A phenylalanine near the end of a target helix marks this site on a head decoration protein from Burkholderiales. Beside it lie leucines and the aromatic and aliphatic side chains of neighboring strands. The binder is a helical minibinder of 64 residues. Every structure here is predicted, and every statement about binding is inferred from those predictions, not from measurement.

Target: MAYDYAKTAATAQRLLTKFGAAGTLKSQTPGAYNPATGAAAITTFSQGCTAAVFDVEQKLVDGTNVLAGDKTAYVATVNVAAPVPGHILTWQAKDYRVITVKTLAPAGMAVLYELLMRP

Starting binder: SVKKEYQREMRELGKTYPNDGDKLMEEFVKEVVEKGGFSEKQLREALRGMLKALIKFVKRKAAQ

Initially, the binder's first helix meets target K18 and that phenylalanine, F19, while its third helix runs across target L15, F54, Y74 and L104. Each design changes the best design so far and is compared with it.

The design with L51A ranks far worse. Binder L51, in the third helix, rests against target L15, L16 and Y74, whereas alanine reaches only Y74. The short side chain probably leaves a hydrophobic hollow unfilled, and the change is dropped.

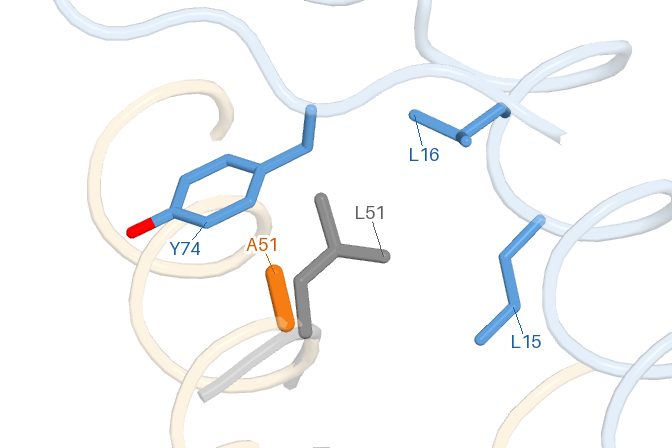
L51A near target L15, L16 and Y74, with the old side chain gray, the new one orange and target residues blue. The close-ups each come from a single predicted structure, whose polar contacts are dashed; a bond that most other predictions lack is treated as absent in the text.

L43K comes out ahead in the prediction and is carried forward. The third-helix leucine has no lasting target contact, but lysine lies against target F19, presumably through its aliphatic stem. Binder E5 and Y6 leave F19, while second-helix residues D22 and M25 engage target T11. The benefit may come from this wider rearrangement.

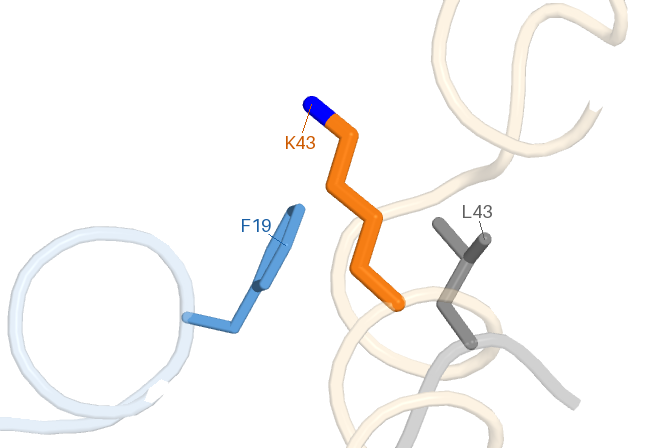
L43K beside target F19.

A53Y ranks better and joins L43K in the best design so far. Neither residue at this third-helix position steadily touches the target, and neighboring binder L54 loses contact with target T8. The contacts do not explain the gain.

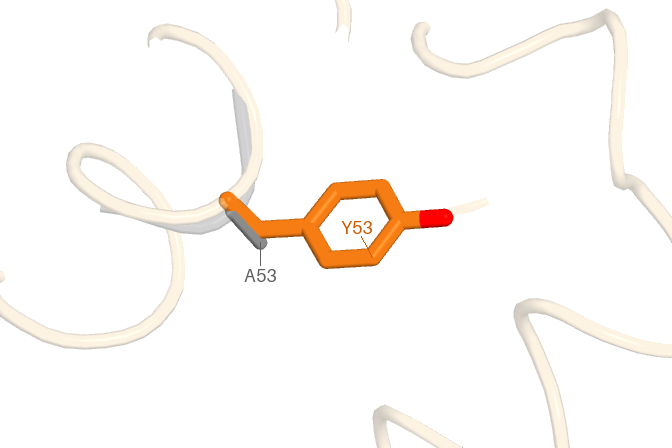
A53Y, with no target residue close enough to draw.

K59D leaves the ranking about level and is not kept. Near the end of the third helix, lysine leans on target L104, which aspartate only grazes. Neither that contact nor the positive charge appears essential.

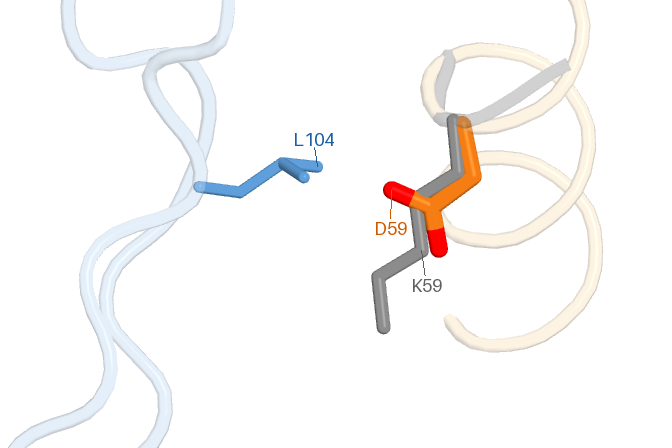
K59D beside target L104.

With L54N, the design falls behind in the prediction. The third-helix leucine sits against target A12, while asparagine merely brushes T8 and A12, and binder L51 loses target L112. A smaller, polar amide is probably a poor cover for alanine's methyl group, so leucine stays.

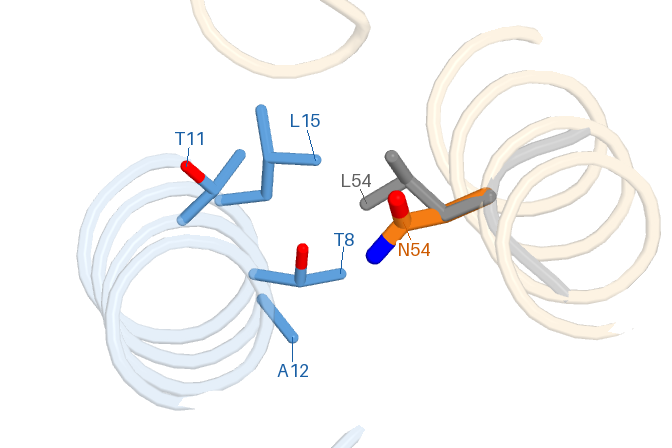
L54N near target T8, T11, A12 and L15.

K43W+K52N+V58L, all in the third helix, is computed to be strongly unfavorable. Tryptophan loses lysine's contact with target F19. Asparagine trades a salt bridge with target E57 for a hydrogen bond to Y74, and L58 touches target V111 in place of L104. Binder D22 also loses hydrogen bonds to target Y3 and T8. No single change can be blamed, and none is kept.

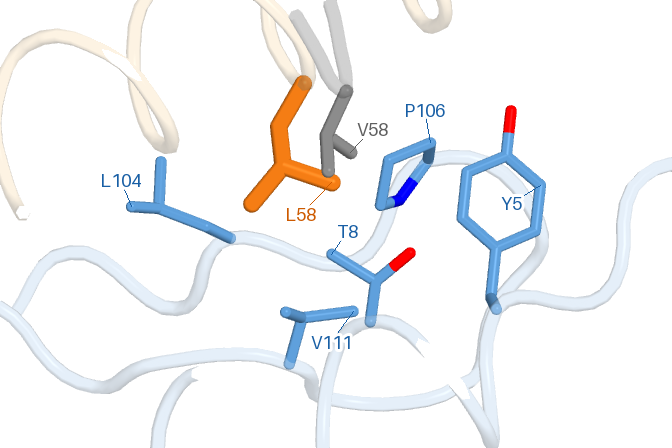
V58L near target Y5, T8, L104, P106 and V111.

Y6L+G21A+E34D comes out ahead in the prediction and becomes the best design so far. First-helix position 6 has no steady target contact before or after. In the second helix, A21 just reaches target Y3, and D34 preserves glutamate's salt bridge with target K18. Alanine may stabilize the helix relative to glycine, but the contacts change little and the gain belongs to the set as a whole.

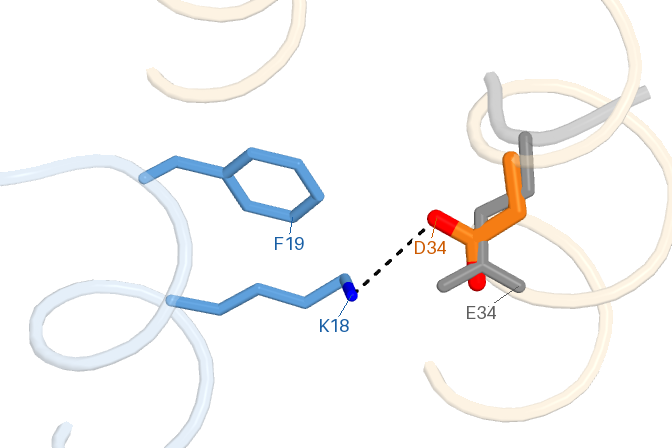
E34D near target K18 and F19.

L47S ranks far worse and is discarded. This third-helix leucine spans target L15 and F19, whereas serine retains only F19. Binder F28 and L51 pick up L15, but binder V29 loses F19 and D22 loses target T8. A small hydroxyl side chain seems unable to replace leucine on this nonpolar surface.

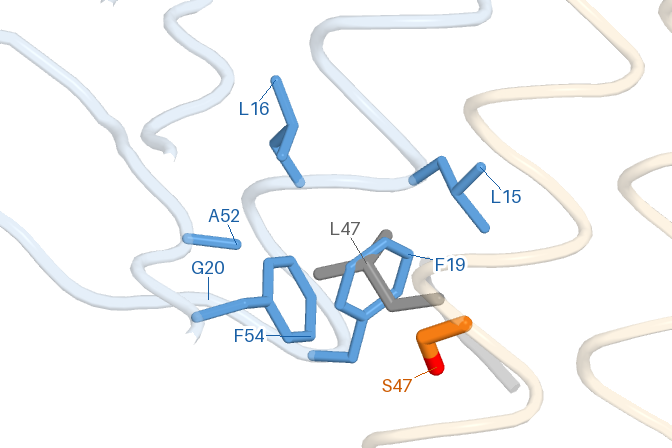
L47S near target L15, L16, F19, G20, A52 and F54.

M25K also comes out far behind in the prediction. Like methionine, lysine reaches from the second helix to target T11 and L15, but it brings a positive charge close to target R14. Repulsion and the cost of partly burying that charge are plausible causes. Binder D22 and K43 also lose target T8 and F19, respectively. Methionine is retained.

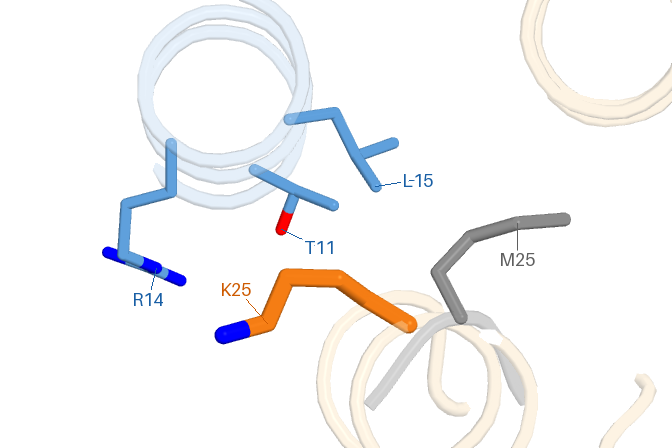
M25K near target T11, R14 and L15.

I55V makes little difference to the ranking and is not adopted. From the third helix, isoleucine contacts target Y74, L104 and L112, while valine keeps only L104. This position apparently tolerates a somewhat smaller hydrophobic residue.

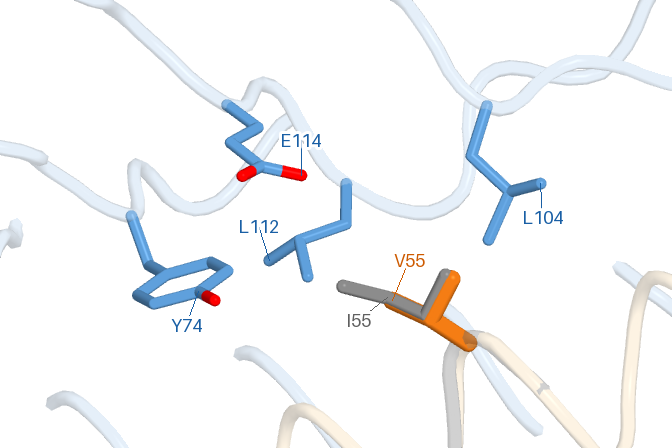
I55V near target Y74, L104, L112 and E114.

L54M is computed to be strongly unfavorable, so leucine again remains. Methionine keeps the contact with target A12 and adds T8 and T11, yet the broader reach brings no advantage. Together with L54N, this suggests a preference for leucine's branched, nonpolar shape, although the contacts alone do not explain the size of the drop.

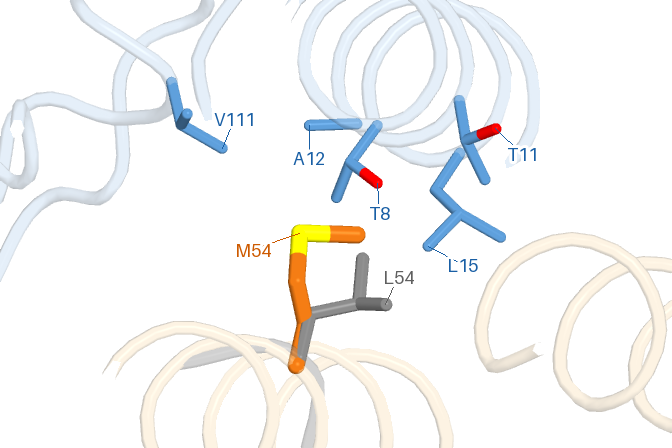
L54M near target T8, T11, A12, L15 and V111.

The design with K52Y ranks about the same, and lysine stays. On the third helix, a tyrosine hydrogen bond replaces the salt bridge to target E57, while binder L51 loses target L16. The glutamate seems to accept either a charged or a neutral partner.

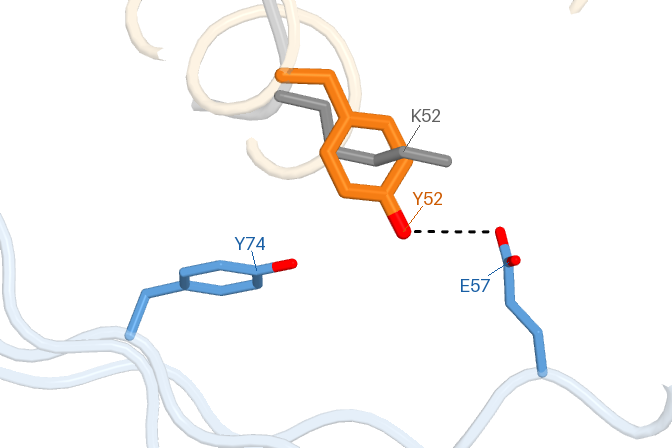
K52Y near target E57 and Y74.

K43F ranks far worse and is dropped. Phenylalanine touches target F19 as lysine does, but binder E5 and L6 move back onto F19, and binder D22 loses target K7 and T8. The first helix also meets F19 in the designs with leucine or tryptophan at position 43. Lysine may therefore matter less for its own contact than for favoring the arrangement in which D22 engages the target helix.

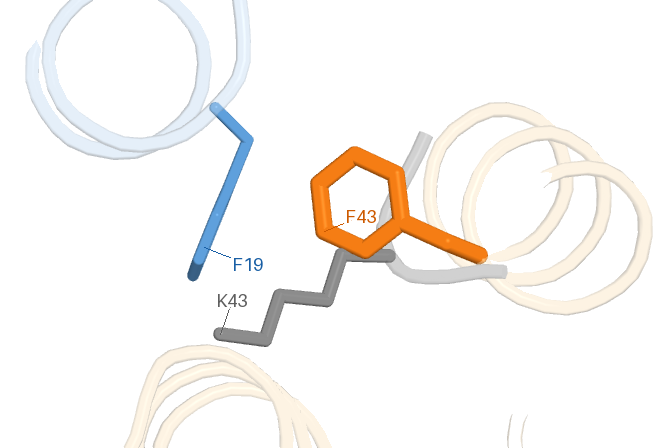
K43F beside target F19.

D34R is roughly neutral in the prediction and is not carried forward. Arginine gives up the second-helix salt bridge to target K18 and finds no steady partner, while binder V32 replaces V33 against target F19. The salt bridge appears dispensable.

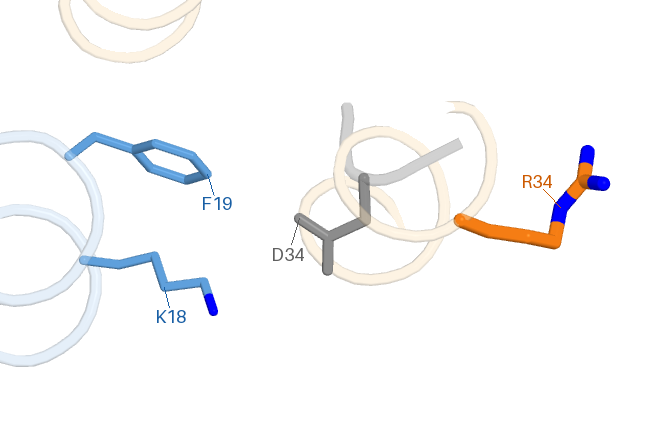
D34R near target K18 and F19.

V2F+G14D+E40K ranks about level, leaving the best design so far in place. Positions 2 and 14 in the first helix and 40 in the third have no persistent target contact before or after. Binder R44 gains a hydrogen bond to the backbone of target V53, and binder D22 loses target T8. These shifts may be minor or may offset each other.

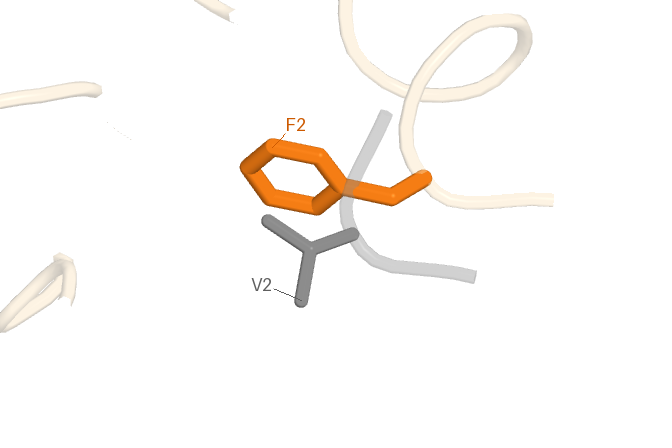
V2F, with no target residue near enough to show.

R48K has no clear effect on the ranking, and arginine is kept. Both third-helix side chains lie against target F54, but only arginine hydrogen-bonds to the backbone of target D55. The shared packing may matter more than that bond.

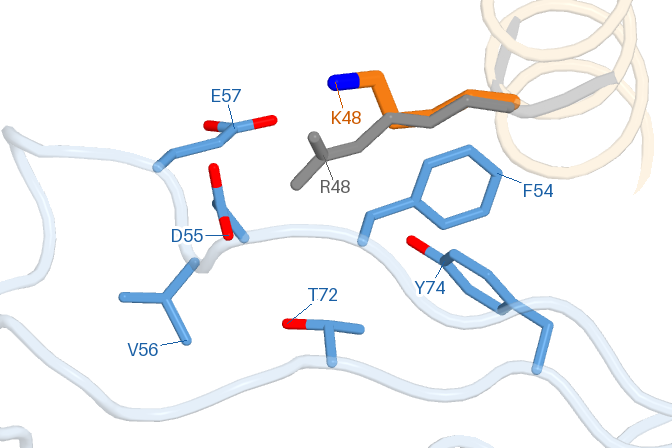
R48K near target F54, D55, V56, E57, T72 and Y74.

L51N+F57L+K61R comes out far behind in the prediction and is not kept. Before these third-helix changes, binder L51 nestles among target A12, L16, Y74 and L112, while binder F57 and K61 touch target Y3. The variant cannot be placed reliably on the target, so its contacts are unknown. A polar residue at position 51 is a plausible cause given L51A, but the changes are not tested separately.

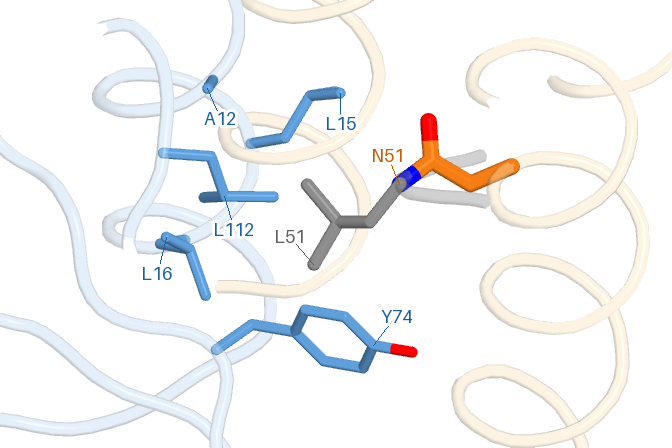
L51N near target A12, L15, L16, Y74 and L112, with the variant laid onto the earlier design's pose.

The best design overall carries Y6L+G21A+E34D+L43K+A53Y. It ranks far better than the start, and its interface, formed by the second and third helices, is predicted with confidence.

Final binder: SVKKELQREMRELGKTYPNDADKLMEEFVKEVVDKGGFSEKQKREALRGMLKYLIKFVKRKAAQ

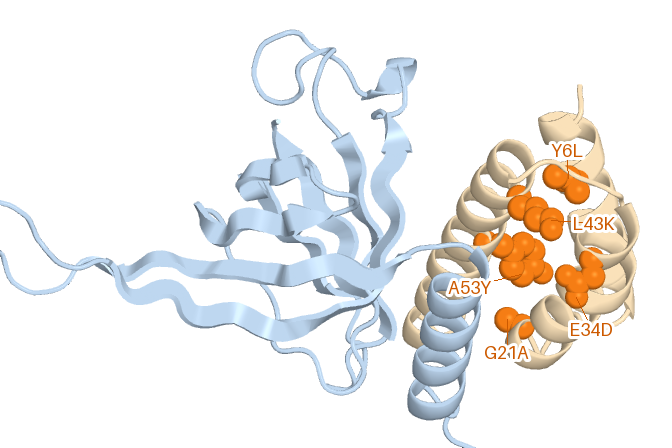
The final complex, with the target pale blue, the binder pale orange and side chains that differ from the start as orange spheres.

For this target, the predictions favor a closely fitted hydrophobic center: binder L47 against target L15 and F19, binder L51 against target L16, Y74 and L112, and binder L54 over target A12. They favor uncharged methionine at binder position 25, beside target T11 and L15, and lysine over leucine or phenylalanine at position 43, beside target F19. Binder D22 hydrogen-bonds to target Y3, T8 and T11, although its role is never tested by a direct change.

Binder positions 34, 48, 52 and 59 tolerate the single changes tried, and position 55 accepts valine. The predictions argue against small or polar replacements for the central leucines, methionine at position 54, and a positive charge at position 25 near target R14.